Sequence variants of a minibinder against a TraR/DksA zinc finger protein

The surface covered by the binder was mostly helical, a strip of leucine, valine and histidine side chains bordered by acidic and polar residues, with a few loop residues at its edges. It belonged to a TraR/DksA C4-type zinc finger protein from Gammaproteobacteria. The structures, and the effect of each sequence change, were predicted by computation rather than measured.

Target sequence: MPFQEYKRRLIQRKMELERQQVSLQQDLSKEHSHDFAEQAQERENDDVLTSLKHHAEAELAEINQALLRMEQGVYAQCTRCGAKINPARLEALPATAFCVNCSH

Starting design, a 74-residue minibinder: SGEYMRRIEEALRLAEEVLRKSKDPKLRALVKLLSETLERMRIKGGPPSDIEAKLVSAIINFLKRSLEQIEAAQ

Folding the sequences together gives this model.
């Protein structure tokens, strides 16, 4: 797959993450604004929003770093060991910085 | 790792039950987010990151509470 297609997918994923966070923020915050005094539900809503924000921030950072590696000409290089990242892995995980041996 | 697999199986059963019992767009969006997160975890092939685990747990807890409320209203 050409780098332009991977770049388009990464940019689309960035936009999806932003829309997802906005949509869930609206839905979960509306439940708080009704002020029914259900503290357990409010904590669960807050836990989801906080976790989503942290997850979105982590994935956005990963995406931005992948886009930077594309500009630098090293998109397919594992940042830990320098080995080529398998194309099938990039197809499945376009933002990954690691080959399978260096992943987690 | 047995705990990890049991959590995934529980999450998938919970997601299926929510989809059967509710058309609420908020709940369906959370099920979709959960499913996408679990699939990315499967593709990566290792244990989840702390951030992934916290998101999955938060959604599971939300869905369990929501299902209890739906069943109480029936």
């Amino acid at each position: 797959m050409p780098f332009q297609e991977y770049k388009r997918r990464l940019i689309q994923r960035k936009m999806e993450l932003e829309r997802q966070q906005v949509s869930l923020q609206q839905d979960l915050s509306k439940e708080h604004s009704h002020d029914f005094a259900e503290q357990a539900q409010e904590r669960e809503n807050d836990d989801v929003l906080t976790s989503l924000k942290h997850h979105a921030e982590a994935e956005l950072a990963e995406i931005n770093q992948a886009l930077l590696r594309m500009e630098q000409g090293v998109y397919a290089q594992c940042t830990r060991c320098g080995a080529k990242i398998n194309p099938a892995r990039l197809e499945a995980l376009p933002a990954t910085a690691f080959c399978v041996n260096c992943s987690h | 790792s047995g705990e990890y697999m049991r959590r995934i199986e529980e999450a998938l059963r919970l997601a299926e039950e929510v989809l059967r019992k509710s058309k609420d767009p908020k709940l369906r969006a959370l099920v979709k987010l959960l499913s996408e997160t679990l699939e990315r975890m499967r593709i990566k092939g290792g244990p989840p990151s702390d951030i992934e685990a916290k998101l999955v747990s938060a959604i599971i807890n939300f869905l369990k509470r929501s299902l209890e409320q739906i069943e109480a209203a029936q």

The binder met the target with its second and third helices. On helix 2, K26 lay against target D27 and L28 and formed a salt bridge with target E31, while binder L30 and L33 touched target L24 and L52, respectively. Binder R40 paired with target E59 but also sat near the positive target R13. On helix 3, I51, L55, A58, F62, R65 and Q69 followed the target helix from H55 back to Q41. Each variant was compared with its parent, the best design at that point, and its mutations were carried forward only where stated.

With K44R, F62Y and Q69Y, the target was predicted to be bound about as well as by the parent. On helix 2, arginine rested on target L93 as lysine had. On helix 3, Y62 kept the phenylalanine's contacts with target L28, E44, N45 and V48 and added Q41. Binder Y69 exchanged a hydrogen bond to target Q41 for one to the backbone of target A37. Largely preserved chemistry probably accounted for the even result.

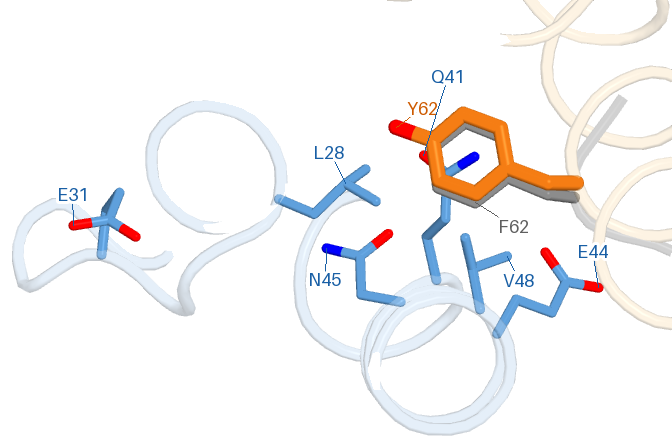
F62Y beside target L28, Q41, E44, N45 and V48, with the old side chain in gray, the new one in orange and target residues in blue. In every panel, a dashed line is a polar contact in that particular model; some don't hold up in repeat predictions, and the text doesn't count them.

Once K26N was in the sequence, the predicted affinity was far lower. Asparagine formed hydrogen bonds with target S23 and D27 and touched L24, but it gave up the salt bridge to target E31, and the binder adopted a different pose. A short, neutral side chain apparently could not replace lysine beside this acidic patch.

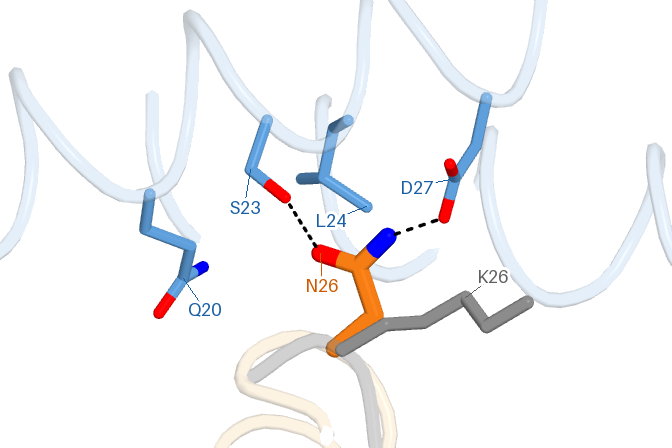
K26N with target Q20, S23, L24 and D27, the old binder laid onto the new pose.

The computed result of I43M with F62I was much poorer binding. In the parent, I43 on helix 2 had touched target L93, and the F62 ring had spanned target L28, E44, N45 and V48. The variant could not be placed reliably on the target, so its contacts were unknown. Loss of the broad ring was a plausible cause, but the two mutations were not separated.

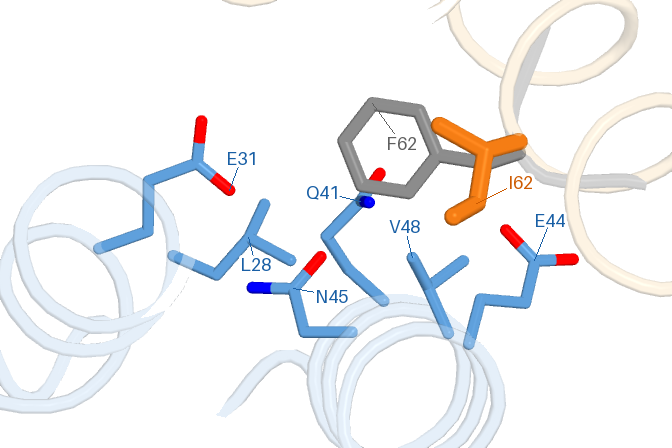
F62I with target L28, E44, N45 and V48, the variant laid onto the earlier design's pose.

K26E was predicted to make the design a far looser binder than its parent. Glutamate found no lasting partner where lysine had engaged target D27, L28 and E31, probably because the two acidic residues repelled it. Binder L30 and F62 also came away from target L24 and L28, and new backbone hydrogen bonds from binder K44 to target R89 and S103 did not compensate.

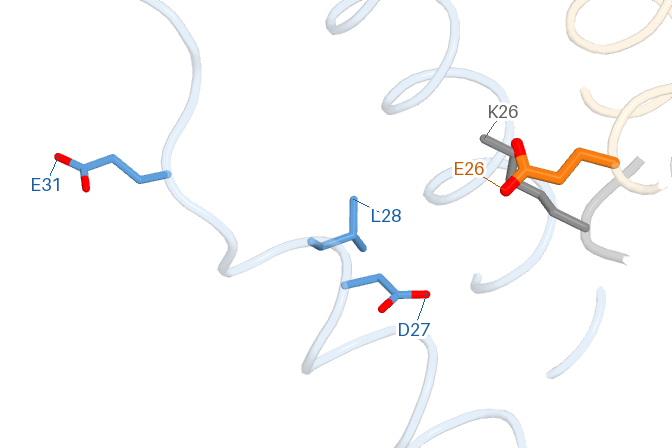
K26E beside target D27, L28 and E31.

Modelling of K26A placed it below the parent. Alanine still touched target D27 but lost the contact with L28 and the salt bridge to E31. Since neutral and acidic replacements had all fared worse, the position appeared to favor a long, positively charged side chain.

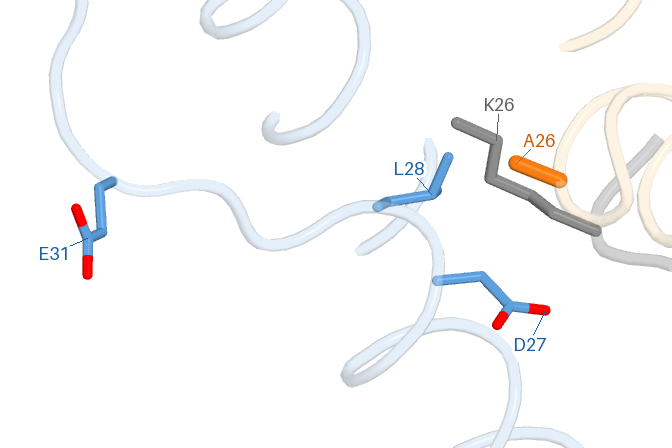
K26A beside target D27, L28 and E31.

Following K21Q, the target was expected to be bound about as well as by the parent. The position lay on binder helix 1, and neither lysine nor glutamine made a persistent contact with the target.

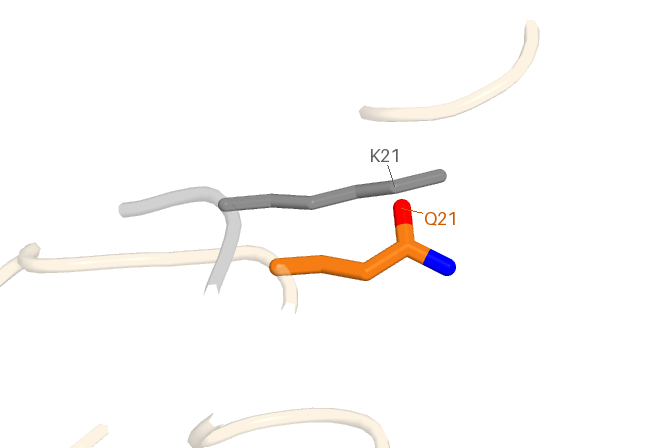
K21Q, with no target residue near enough to be drawn.

With E36N, L55Y and Q69F in the sequence, the modelled affinity was far lower. Binder position 36, on helix 2, lost a marginal contact with target Q20. On helix 3, tyrosine occupied the leucine's site on target S51, L52 and H55, while F69 only grazed target Q41, where glutamine had made a hydrogen bond. Binder K26 and L30 lost packing at one end of the interface as R40, M41 and P47 gained it toward the other. The bulkier tyrosine may have tilted the binder, although no single mutation could be blamed.

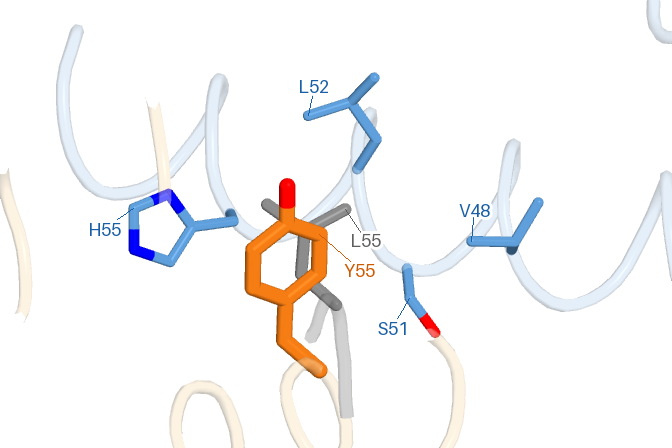
L55Y among target V48, S51, L52 and H55.

For K26R, L33D and I51L together, the prediction was improved binding, and this variant became the parent. Arginine formed a salt bridge with target D27 in place of E31, despite lying near the positive target K30. Aspartate at binder position 33 gave up the leucine's contact with target L52. Binder L51 only brushed target H54 and A58, whereas isoleucine had rested on H54 and H55. Along helix 2, L30 moved from target L24 to L49, and binder L34 gained target V48 and L52. This new hydrophobic packing may have outweighed the losses, but the gain could not be assigned to one mutation.

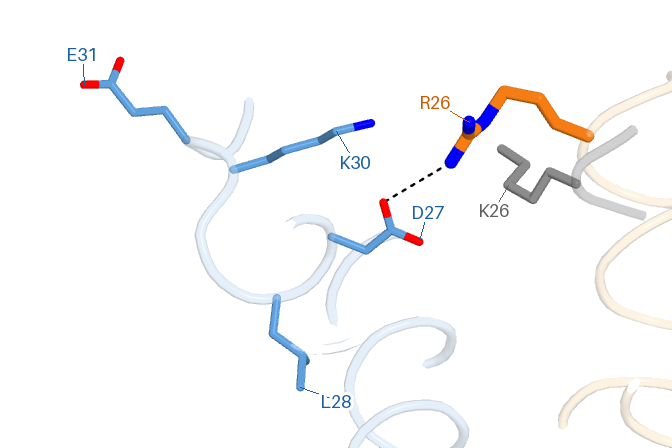
K26R beside target D27, L28, K30 and E31.

L30G with R65I was expected to give a looser binder than the parent. Glycine lost the contact with target L49, and binder L34 and T37 came away from target V48 and L52. On helix 3, isoleucine still touched target E44 but could not keep the arginine's salt bridge. Either loss could have mattered, as could the tendency of glycine to destabilize a helix.

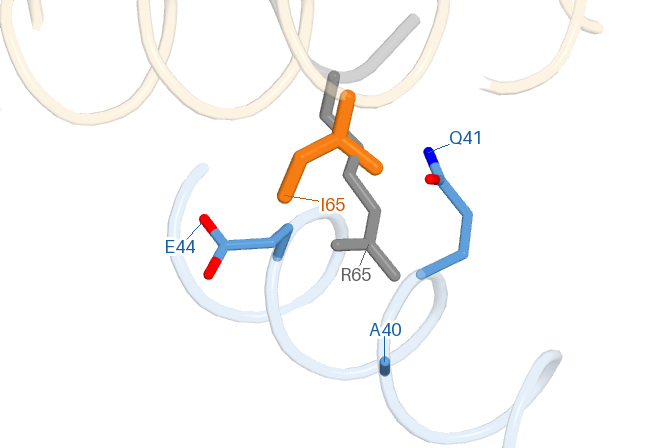
R65I near target A40, Q41 and E44.

The prediction for L55V, A58I and R65H placed the variant far below the parent. These helix 3 positions had covered target S51, L52 and H55, target V48 and target E44, respectively. No dependable arrangement of the complex emerged, so there were no new contacts to explain the result. Isoleucine may have crowded the space that alanine filled, and both it and valine are β-branched residues less suited to helices than those they replaced.

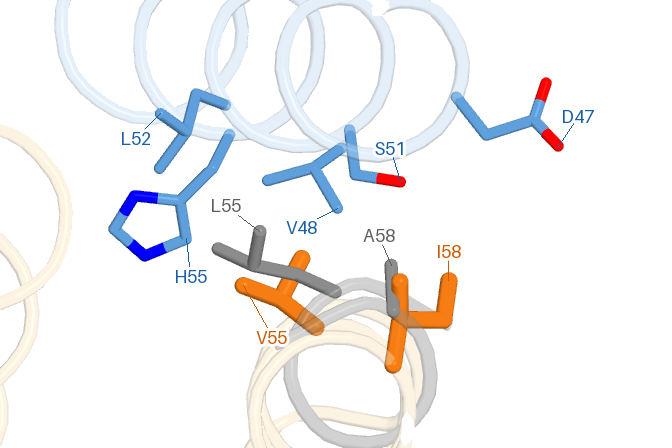
L55V and A58I with target D47, V48, S51, L52 and H55.

Following T37N and R40Y on helix 2, the target was predicted to be bound far more weakly. Asparagine kept the threonine's contact with target L52 and added a hydrogen bond to target R13. Tyrosine lay against target E59, whereas arginine had sat against R13. Removing that pairing of like charges might have been expected to help, so the contacts did not readily explain the outcome. One possibility was that a positive charge suited the nearby target E59 and E62.

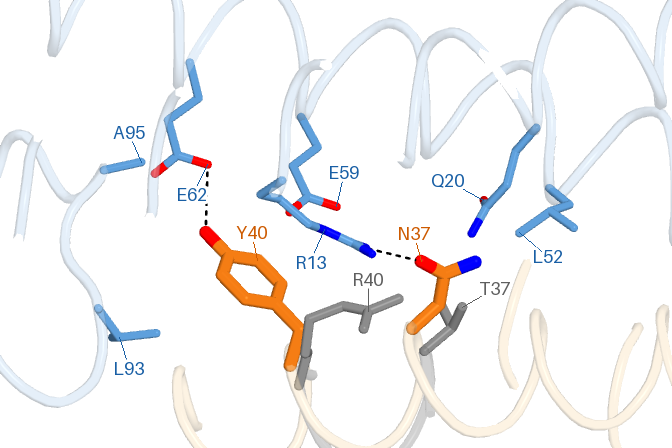
T37N and R40Y with target R13, L52, E59 and E62.

Once L51I was introduced, the computed affinity was higher, and the mutation was carried forward. The restored isoleucine settled against target H54 and H55, where leucine had made only glancing contact with target H54 and A58. Because the two side chains are isomers, the gain probably reflected shape, with branching near the backbone fitting the histidines better.

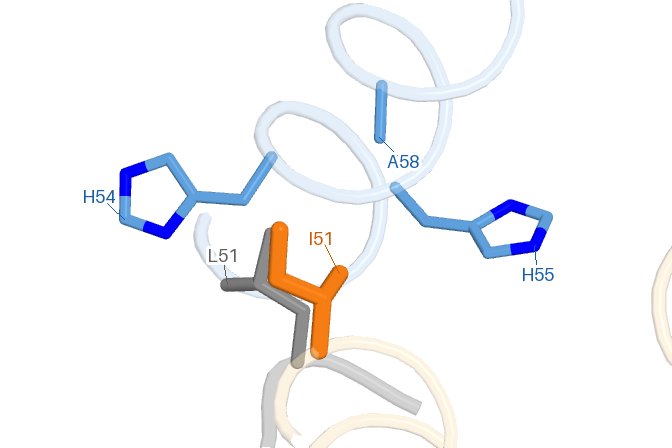
L51I beside target H54, H55 and A58.

The predicted result of D33L was much poorer binding. Leucine reached target Q20 and L52, where aspartate had made no stable contact. However, binder L34 and T37 lost their packing on target V48 and L52, and binder K44 lost a salt bridge to target E62. In this sequence, the local gain seemed to come at the expense of the rest of helix 2.

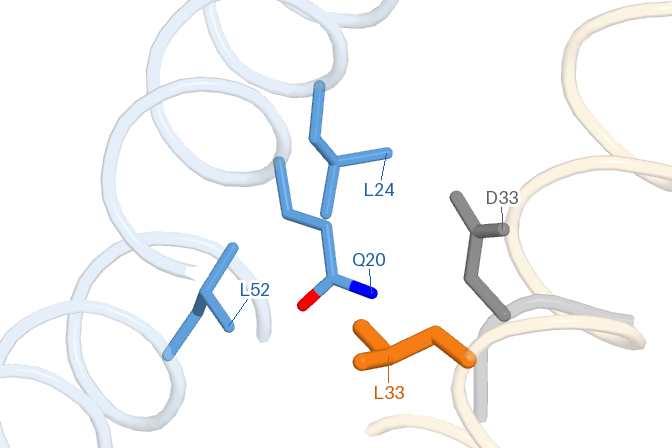
D33L with target Q20, L24 and L52.

I51V, A58G and F62V were predicted to make a far looser binder. All three shortened side chains on helix 3. Binder V51 no longer held target H54 and H55, and G58 scarcely reached target V48, although V62 retained the contacts with target E44, N45 and V48. Binder L34 and K44 also lost contacts, suggesting a general loosening of the fit.

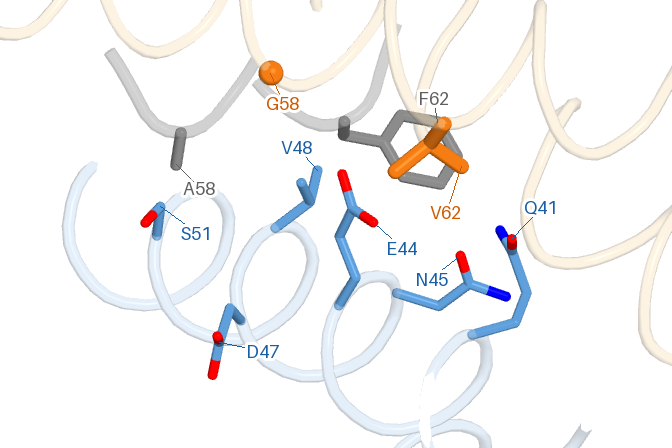
F62V and A58G with target E44, N45, D47 and V48.

Modelling of M41A with E52A ranked the variant far below the parent. Binder M41, on helix 2, had lain against target H55, which binder E52 on helix 3 had touched lightly. The position of the variant on the target was uncertain. Removing the cover around this histidine was a possible cause, though the share of each mutation was unknown.

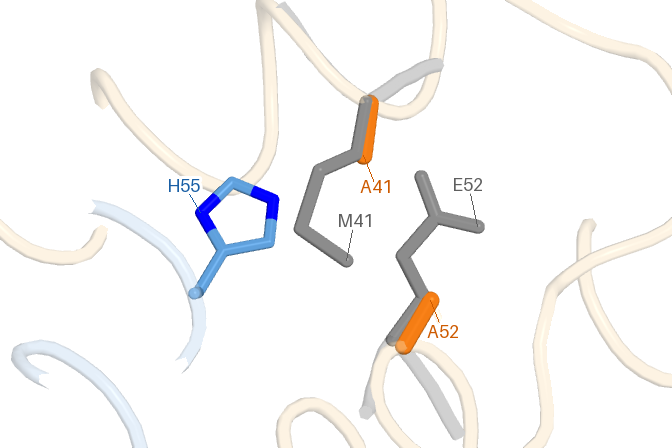
M41A and E52A with target H55, the variant laid onto the earlier design's pose.

With D33L and E39K, the target was predicted to be bound better than by the parent, and both mutations were kept. Leucine again gained target Q20 and L52, this time without the losses along helix 2. Since D33L alone had been strongly unfavorable in the same parent, the difference lay with E39K. Contacts did not explain it, as neither glutamate nor lysine at this helix 2 position touched the target consistently. The charge reversal may have improved longer-range attraction to the acidic surface or altered interactions within the binder.

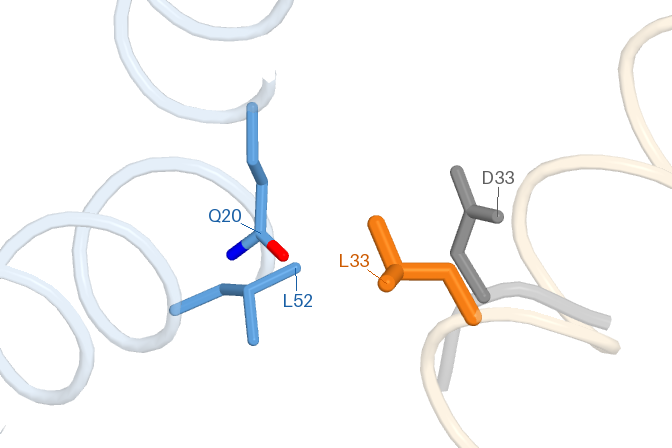
D33L with target Q20 and L52.

With R26W and L34I in the sequence, the expected affinity was essentially unchanged. Tryptophan lay against target N45, whereas arginine had been near the like charge of target K30. Isoleucine only skimmed target V48 and L52, where leucine had packed against V48, and binder L33 lost target L52 while gaining L24. Gains and losses may have cancelled, and a positive charge at binder position 26 did not appear essential in this setting.

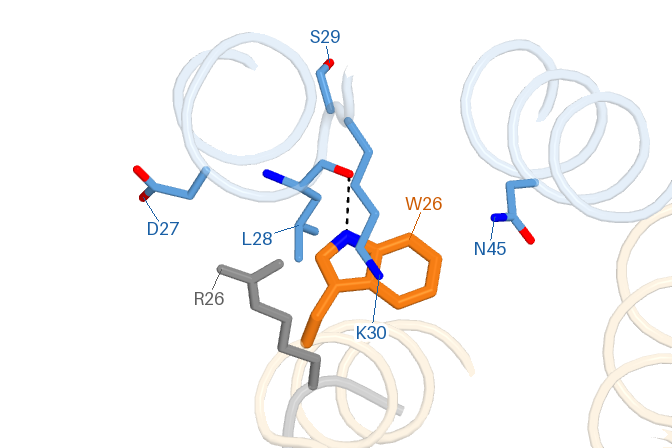
R26W near target D27, L28, K30 and N45.

For L55S with F62S, the modelled outcome was much poorer binding. Binder S55 kept target H55 but lost S51 and L52. Binder S62 made only faint contact with target E44 and V48, where the ring had covered N45 and V48. The binder shifted, and its I51 and A58 lost contacts too. Small polar side chains probably left the hydrophobic center of the site poorly covered.

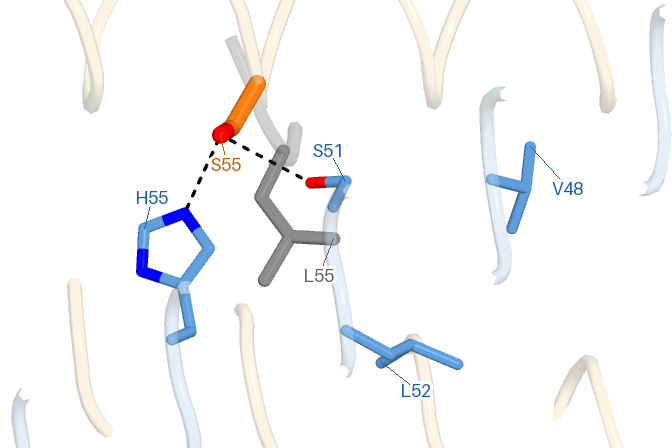
L55S among target V48, S51, L52 and H55.

R65M was predicted to make the binder neither appreciably tighter nor looser, and the parent was retained. Methionine lay along target E44 as arginine had and also reached target Q41. A long, flexible side chain appeared sufficient here, even without a charge.

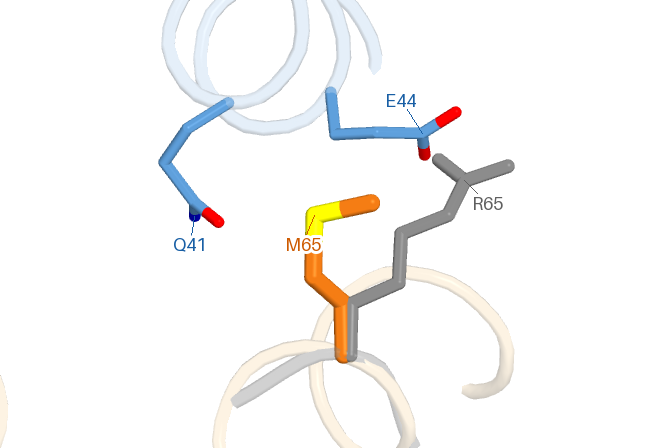
R65M beside target Q41 and E44.

The best design overall was the variant produced by D33L and E39K: SGEYMRRIEEALRLAEEVLRKSKDPRLRALVKLLSETLKRMRIKGGPPSDIEAKLVSAIINFLKRSLEQIEAAQ

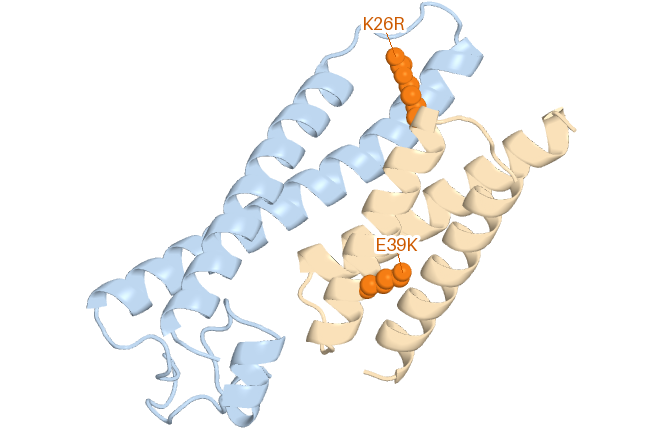
The final complex, with the target in pale blue, the binder in pale orange and side chains that differ from the start as orange spheres.

This design had a confidently modelled interface and was predicted to bind far better than the starting design. Because binder positions 33 and 51 had returned to their original residues, it differed from the start only by K26R and E39K.

Overall, the predictions favored hydrophobic cover of the target helix bearing V48, L49, L52, H54 and H55. On binder helix 3, this meant isoleucine over leucine at 51, leucine at 55, a small alanine at 58 and an aromatic ring at 62, with a long side chain at 65 beside target E44. On helix 2, L30, L34, T37 and M41 completed the cover, while R40 paired with target E59. Apart from positions 51 and 65, these preferences rested on contacts and combined mutations. Positive charge was generally favored on helix 2, with lysine or arginine at 26 and lysine at 39, although tryptophan at 26 was tolerated alongside L34I. Restoring leucine at 33 was favored only together with K39. The predictions disfavored short or acidic residues at 26, combinations that shrank the central hydrophobic side chains or put glycine in the interface helices, and combinations that added bulk at 55 or 58.